# Mutating a minibinder against a bacterial phosphoesterase

The target is a bacterial phosphoesterase: MQVGVISDTHGLLRPEALAALAGSDLILHAGDVGKPEILARLADLAPTLAVRGNVDRSEWARDLPETLVHVAAGVWFYLLHDVRALDLSPGPAGFRVVVSGHSHRASLEERAGVLYLNPGAAGPRRFRLPLCVALLHLEGGEVRTELRELSVRP

The starting minibinder is: QKEYTPAERAIVERFQQRLIEGIEAARRESAATGVSRRSAYKDPGSPAYRGMDALIELLRRLYPAQ

Co-folded model of the target and the binder:
Amino acid sequence: MQVGVISDTHGLLRPEALAALAGSDLILHAGDVGKPEILARLADLAPTLAVRGNVDRSEWARDLPETLVHVAAGVWFYLLHDVRALDLSPGPAGFRVVVSGHSHRASLEERAGVLYLNPGAAGPRRFRLPLCVALLHLEGGEVRTELRELSVRP
Amino acid sequence: QKEYTPAERAIVERFQQRLIEGIEAARRESAATGVSRRSAYKDPGSPAYRGMDALIELLRRLYPAQ
Repeated sequence: MQVGVISDTHGLLRPEALAALAGSDLILHAGDVGKPEILARLADLAPTLAVRGNVDRSEWARDLPETLVHVAAGVWFYLLHDVRALDLSPGPAGFRVVVSGHSHRASLEERAGVLYLNPGAAGPRRFRLPLCVALLHLEGGEVRTELRELSVRP
Repeated sequence: QKEYTPAERAIVERFQQRLIEGIEAARRESAATGVSRRSAYKDPGSPAYRGMDALIELLRRLYPAQ
């Protein structure tokens, strides 16, 4: 099972991000979506779940949760935009993966059996930071993750 | 490890069961149409996610941030 992870689109859904997410069975958006059309376009690829980011304050975003729990292939996900707002102990609570965004910095860190994933930003380029998405491969209870830098021309 | 009370276990089990049912329903609709539809996929407002707030509140209480 392939899970596509994208964040911080800020109203821009790049063709390169869509190409990298192609073949996903599920897409997770870690917030700062920017426009409702982004979620609609991602939903054309796969079932799409999103949390609210700091910029998602318009009427269309009122139904986006601040936090979200999902289970896929027996793997428990906890989603929130800013990992600094984490308000539970994910390992003891049974979560395998915490997904966040906000910093625009792609990262993978495993602590006490919990994978902390930030896919980076996939929208407008902030200074010279790489644009990224992430792909998770769920198989036999195992989680294999790759960060995928987007090949976006200047 | 904490054992759930019967009421707490009901919250967890109801969320998991609804999620399983919602996934199966979305898969059946996608197979029938060949297209993933907005109303057929899981979102926070769908029946599959009813009880998520209760689950999250339970987990925050039982497993607070360190």

All structures and binding outcomes described here are predicted by computer, not measured in a laboratory.

## The binder's first helix and loops

The first mutant carries F15E, replacing a phenylalanine in the binder's first helix that rests against target V69. In the prediction it comes out level with the starting design, which remains the template, the best design so far on which each mutant is built. E15 has no steady partner, but binder L19 moves from target H70 to V69 and may make up for the missing ring.

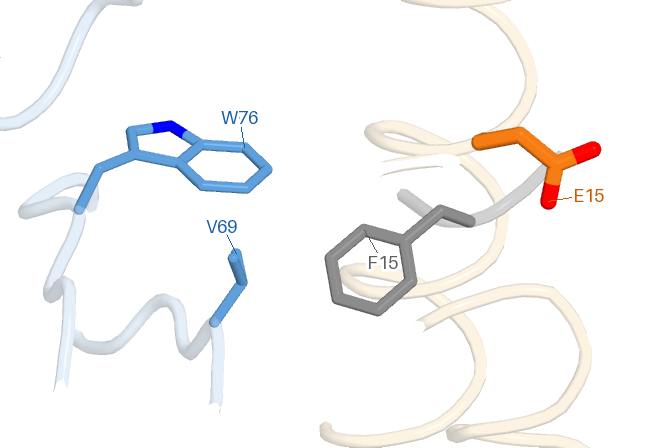
F15E near target V69 and W76, with the old side chain gray, the new one orange and target residues blue. These views use one predicted model apiece and draw its polar contacts as dashes; the text goes by what most predictions agree on, which may be fewer bonds.

P44Y changes a loop proline that only grazes target D63. The predicted result is a tie, and the proline stays. Y44 reaches target P65, while binder Y49 loses its packing against target L49 and L68 and its hydrogen bond to H70. The gain and the losses plausibly cancel.

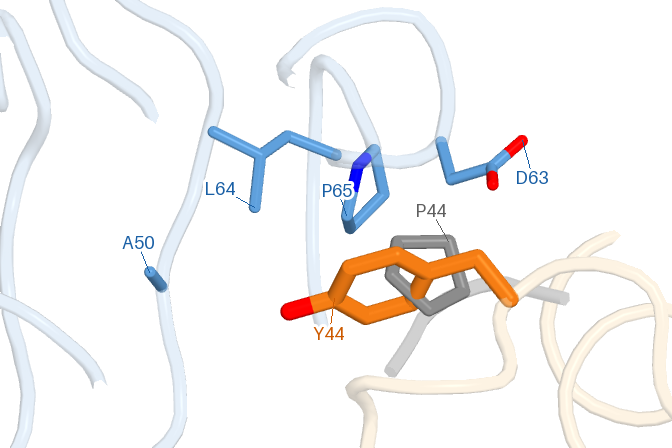
P44Y near target A50, D63, L64 and P65, with the old binder overlaid on the new pose.

Y63R replaces a tyrosine in the binder's tail that lies against target P92 and A93 and shares a backbone hydrogen bond with S89. This mutant comes out ahead in the prediction and becomes the template. R63 only brushes target D87 and L88, but the binder shifts: its Y4 now covers target P92 and A93, and its Q16 hydrogen-bonds to the A93 backbone. The benefit seems to come from this repositioning more than from the arginine's own contacts.

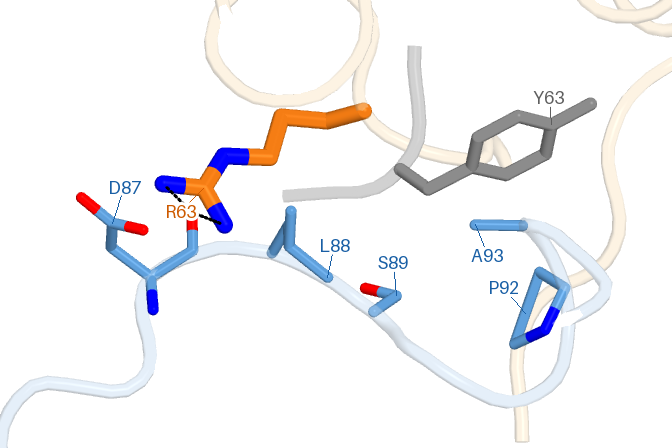
Y63R with target D87, L88, S89, P92 and A93.

## Helices against the target's strands and loops

K2N, I56P and L59I are made together. Binder K2 skims target P92; in the third helix, I56 sits against target T67, V69 and Y78, and L59 against target L88, A93 and F95. The prediction puts the mutant far behind, with no reliable placement on the target. Proline is the natural suspect, since it lacks the backbone NH that helical hydrogen bonding needs, but its effect cannot be separated from the others.

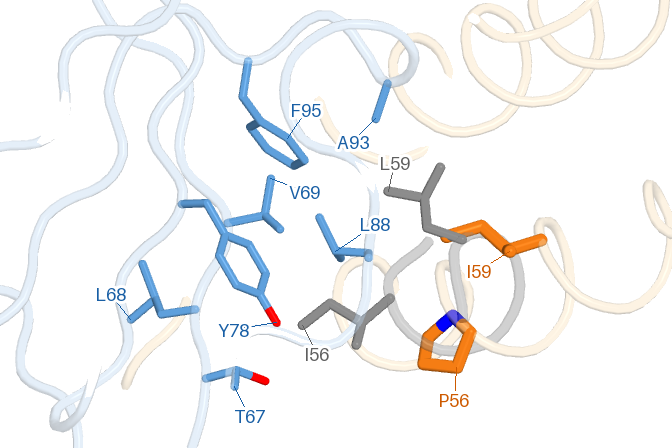
I56P and L59I overlaid on the earlier pose, near target T67, V69, Y78, L88, A93 and F95.

The next mutant pairs L19V with K42E. Binder L19 touches target V69 and W76, while K42 lies just within reach of target D63. The pair comes out far behind in the prediction, and no dependable complex emerges. Valine is shorter than leucine and less suited to a helix, and glutamate could repel D63, so either mutation may be responsible.

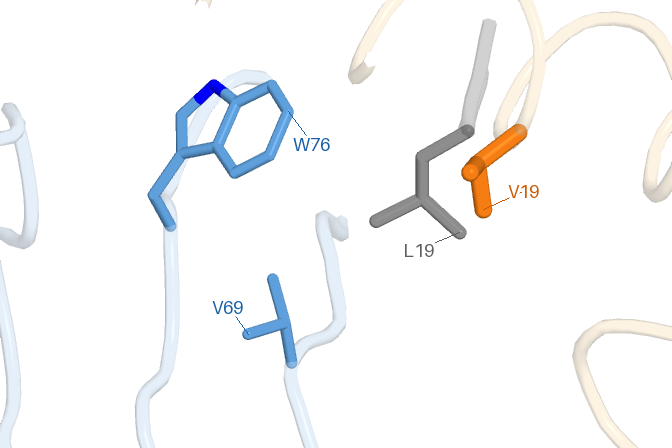
L19V overlaid on the earlier pose, beside target V69 and W76.

Y41I replaces a second-helix tyrosine that lies across target L49 and L68 and hydrogen-bonds to the backbone of V69. This single mutation leaves the design far behind in the prediction, without a convincing binding position. Isoleucine is hydrophobic but has neither the ring's reach nor its hydroxyl, which suggests that tyrosine anchors the binder by combining packing with a polar link to the target strand.

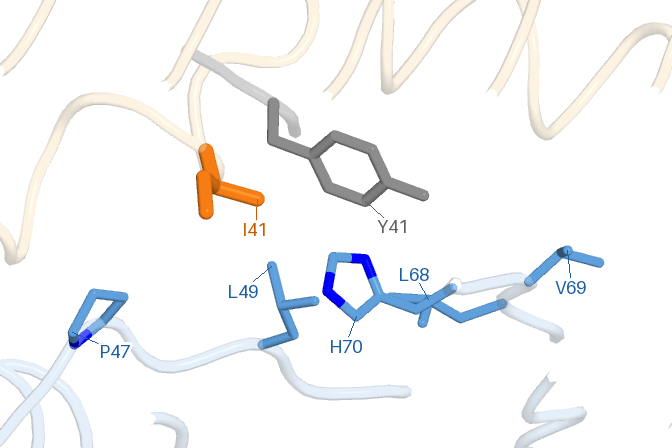
Y41I with target P47, L49, L68, V69 and H70.

R60Y exchanges a third-helix arginine that leans on target D87 and forms a salt bridge with it. The mutant falls far behind in the prediction, and its position on the target becomes uncertain. A neutral, rigid ring probably cannot stand in for a flexible, positive side chain beside this aspartate.

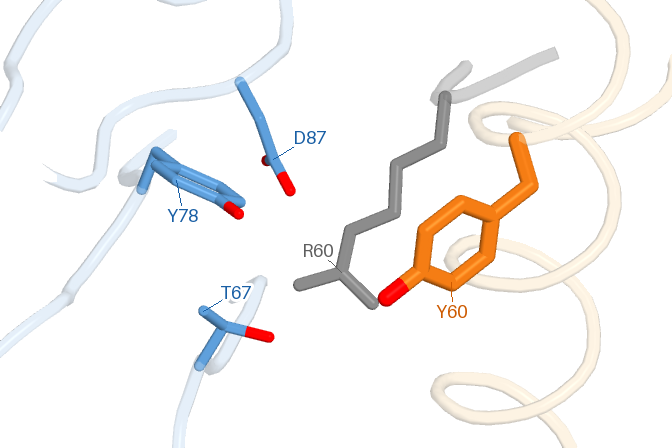
R60Y overlaid on the earlier pose, near target T67, Y78 and D87.

## The second helix and the patch around target L49

R37F puts phenylalanine in place of a second-helix arginine with no lasting target contact. It comes out far ahead in the prediction and joins Y63R in the template. F37 settles against target P47, L49 and H70, while binder R38 gains target T48 and L49, and binder K42 gains target D63. The ring likely covers an available hydrophobic patch and helps seat the rest of the helix.

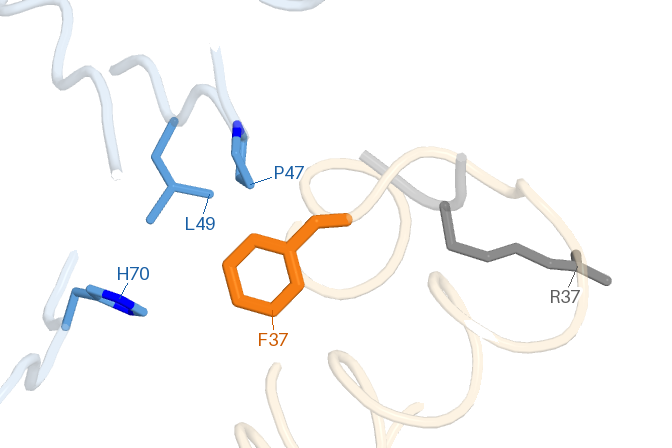
R37F near target P47, L49 and H70, with the old binder overlaid on the new pose.

R38Q, K42T and Y49R arrive together. Binder R38 touches target L39, T48 and L49, binder K42 forms a salt bridge with target D63, and binder Y49 now has no steady partner. The prediction places the mutant ahead, so all three are carried forward.

Q38 fits against target L49, A50 and L64 and hydrogen-bonds to the A50 backbone. T42 and R49 both meet target P65, and R49 bonds to the backbone of target D63. These contacts may outweigh the lost salt bridge, though no single mutation can take the credit.

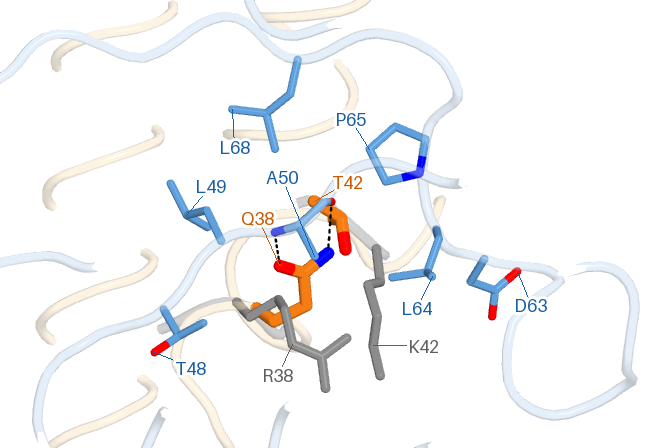
R38Q and K42T with target L49, A50, D63, L64 and P65.

## The third helix near target Y78

I56H and L59V alter an isoleucine resting on target T67 and V69 and a leucine touching target L88, A93 and F95. Together they come out ahead in the prediction and enter the template. H56 lies against target T67 and Y78 and hydrogen-bonds to Y78 and D87, while V59 retains target A93 and F95. Histidine can both donate and accept hydrogen bonds, which may suit this partly polar site, but the smaller valine could also contribute.

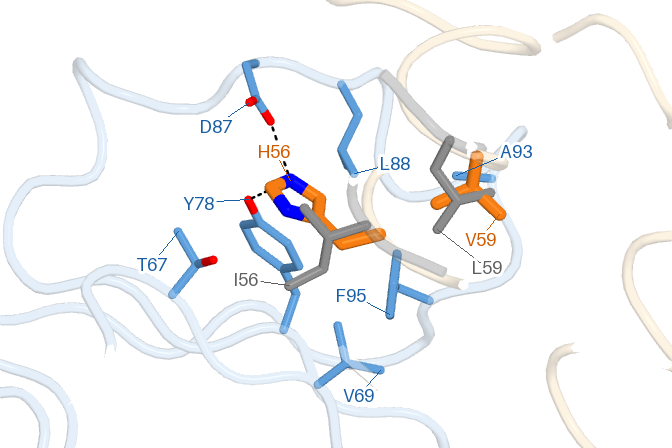
I56H and L59V with target T67, V69, Y78, D87, L88, A93 and F95.

## Across the central face and its borders

The next mutant combines Q16R, Q38M and A48V. Binder Q16 touches target W76, Q38 contacts target L49, A50 and L64 and bonds to the A50 backbone, and binder A48 has no regular contact. In the prediction, the combination lands far behind.

R16 adds hydrogen bonds to the backbone of target A93 and G94, and V48 stays unengaged. M38 packs against target L49, A50 and P65 but lacks glutamine's hydrogen bond. That loss is one possible cause, as is binder Y4 losing the bond it makes to the target A93 backbone in the template.

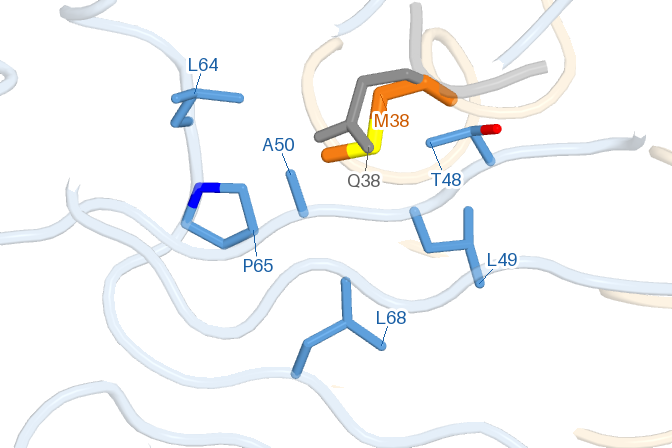
Q38M with target L49, A50, L64 and P65.

D43R reverses the charge of a loop aspartate that sits close to the similarly negative target D63. Mutant and template come out even in the prediction, so D43 stays. R43 scarcely reaches D63 and forms no salt bridge. The apparent repulsion may cost little, perhaps because water screens it.

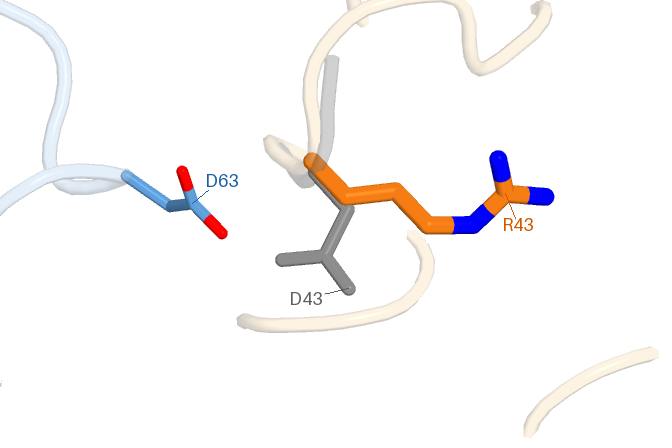
D43R beside target D63.

Y41W, L55I and A65M change separate parts of the binder. Y41 packs against target L49, L68 and H70, bonding to H70 and the V69 backbone. Binder L55 touches target W76, and binder A65 lies along target D87 and L88. This mutant comes out far behind in the prediction.

W41 keeps target L49 and L68 but loses the hydrogen bonds, whereas I55 adds target V69 and M65 adds target L86. Together with Y41I, this points toward the missing tyrosine, although the other mutations may share the blame.

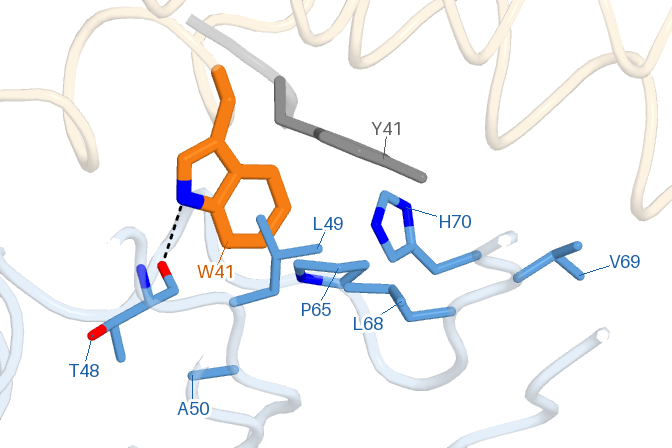
Y41W with target L49, L68, V69 and H70.

R49M and P64I replace an arginine that contacts target P65 and the D63 backbone, and a tail proline whose backbone hydrogen-bonds to target S89. The prediction has the pair far behind the template. Neither new residue holds a steady contact, and binder Q38 slips off target A50 and L64. Losing the arginine's contacts or the proline's stiffness could account for the drop.

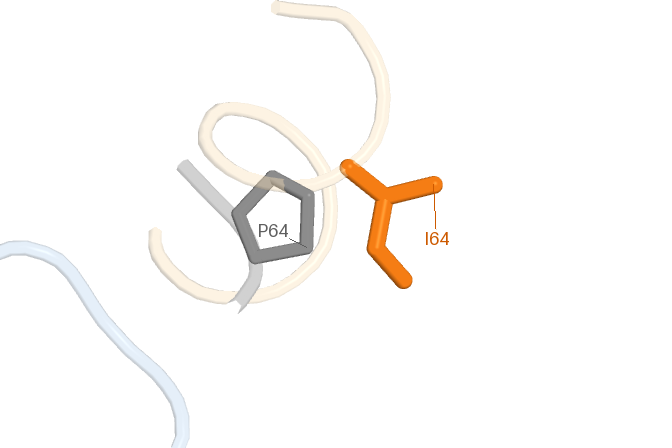
P64I, with the old binder overlaid on the new pose.

R49Y alone restores the starting tyrosine in place of that same arginine beside target D63 and P65. The predicted outcome is about level, and the template keeps R49. Y49 finds no stable partner, so the arginine's contacts appear dispensable. This shifts suspicion in the previous mutant toward P64I, though methionine need not behave like tyrosine.

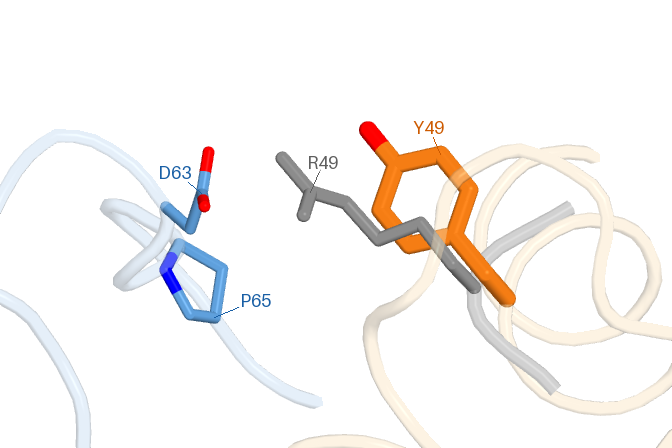
R49Y with target D63 and P65.

## Hydrophobic contacts and the rim

L19I swaps the leucine against target V69 and W76 for its isomer. It comes out behind in the prediction. I19 has the same partners, but binder L55, H56 and V59 lose their packing against target W76, T67 and F95, respectively. Isoleucine branches next to the backbone, as does the valine tried earlier, and that shape may disturb how the neighboring helix sits.

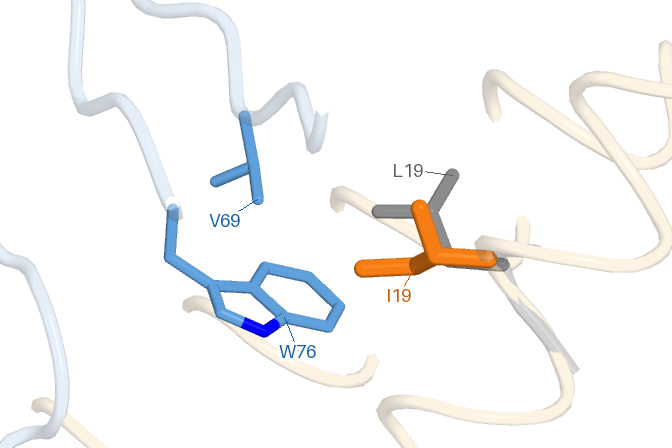
L19I with target V69 and W76.

F37R and D43N replace the phenylalanine on target P47 and L49 and the aspartate near target D63. The mutant drops far behind in the prediction. R37 retains only P47, N43 has no consistent contact, and binder Y41 loses target L68. The missing ring is the likelier cause, since R37F alone brought a large predicted gain and D43R made little difference.

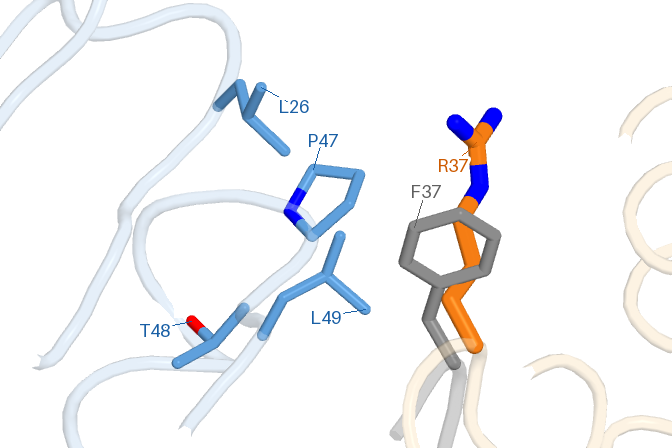
F37R with target L26, P47, T48 and L49.

K2H changes a lysine near the binder's N terminus that makes only glancing contact with target P92. The prediction puts it behind the template. H2 is just as marginal a contact, while binder Y4 loses its hydrogen bond to target A93 and the third helix loses some packing. The contacts at position 2 do not explain the result.

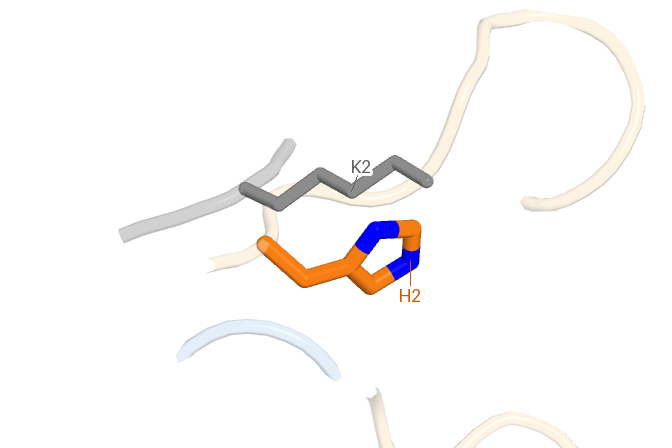
The K2H mutation in the binder.

R27Q removes the charge from a first-helix residue that hardly reaches target P47. Neither design pulls ahead in the prediction, and R27 is kept. Q27 has no steady target contact and the other contacts are unchanged, as expected of a peripheral position.

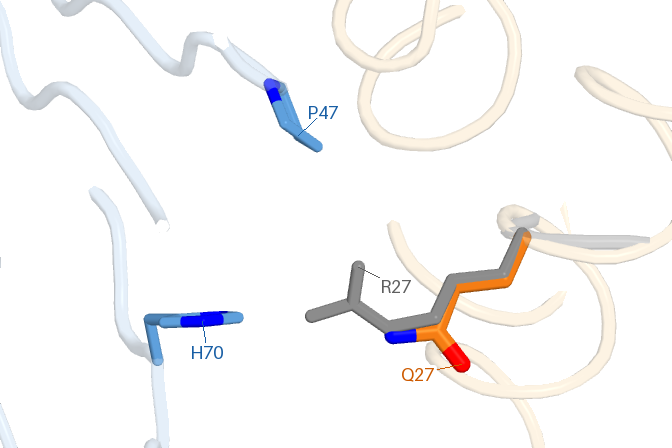
R27Q near target P47 and H70.

## What the target wants from a binder

The best design carries R37F, R38Q, K42T, Y49R, I56H, L59V and Y63R. It comes out far ahead of the starting design in the prediction, with a confidently modelled interface.

Its sequence is: QKEYTPAERAIVERFQQRLIEGIEAARRESAATGVSFQSAYTDPGSPARRGMDALHELVRRLRPAQ

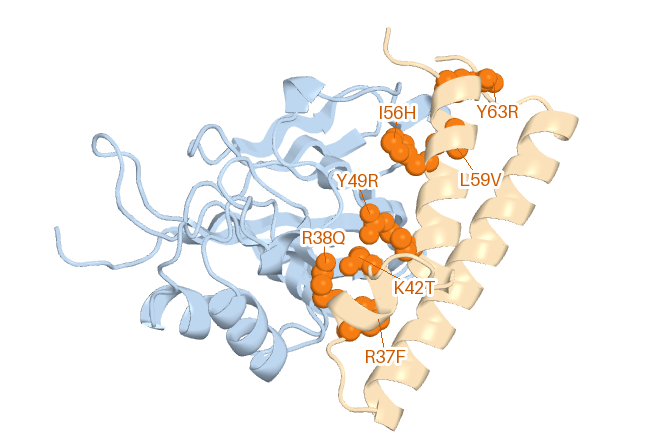
The final complex, with the target pale blue, the binder pale orange and side chains that differ from the start as orange spheres.

On the binder's second helix, the predictions favor phenylalanine at 37 to cover target P47 and L49, and tyrosine at 41 to pack against target L49 and L68 while hydrogen-bonding to the V69 backbone. They also favor leucine at binder position 19 against target V69 and W76, and arginine at 60 beside target D87. Arginine at binder position 63 is preferred to tyrosine, apparently through its effect on the pose. Single mutations support each of these choices.

Evidence from combined mutations is less direct. It favors binder Q38 bonding to the target A50 backbone, T42 against target P65, H56 bonding to target Y78 and D87, V59 against target A93 and F95, and keeping P64 beside target S89.

The predictions argue against isoleucine at binder positions 19 and 41, tyrosine at 60 and, for unclear reasons, histidine at 2. Valine at 19, tryptophan at 41 and proline within the third helix are also suspect. Binder positions 15, 27, 43 and 44 tolerate the single mutations tried, and 49 accepts arginine or tyrosine. Overall, the predictions favor well-fitted hydrophobic side chains with hydrogen bonds beside them, and an added contact need not help if others are lost in making it.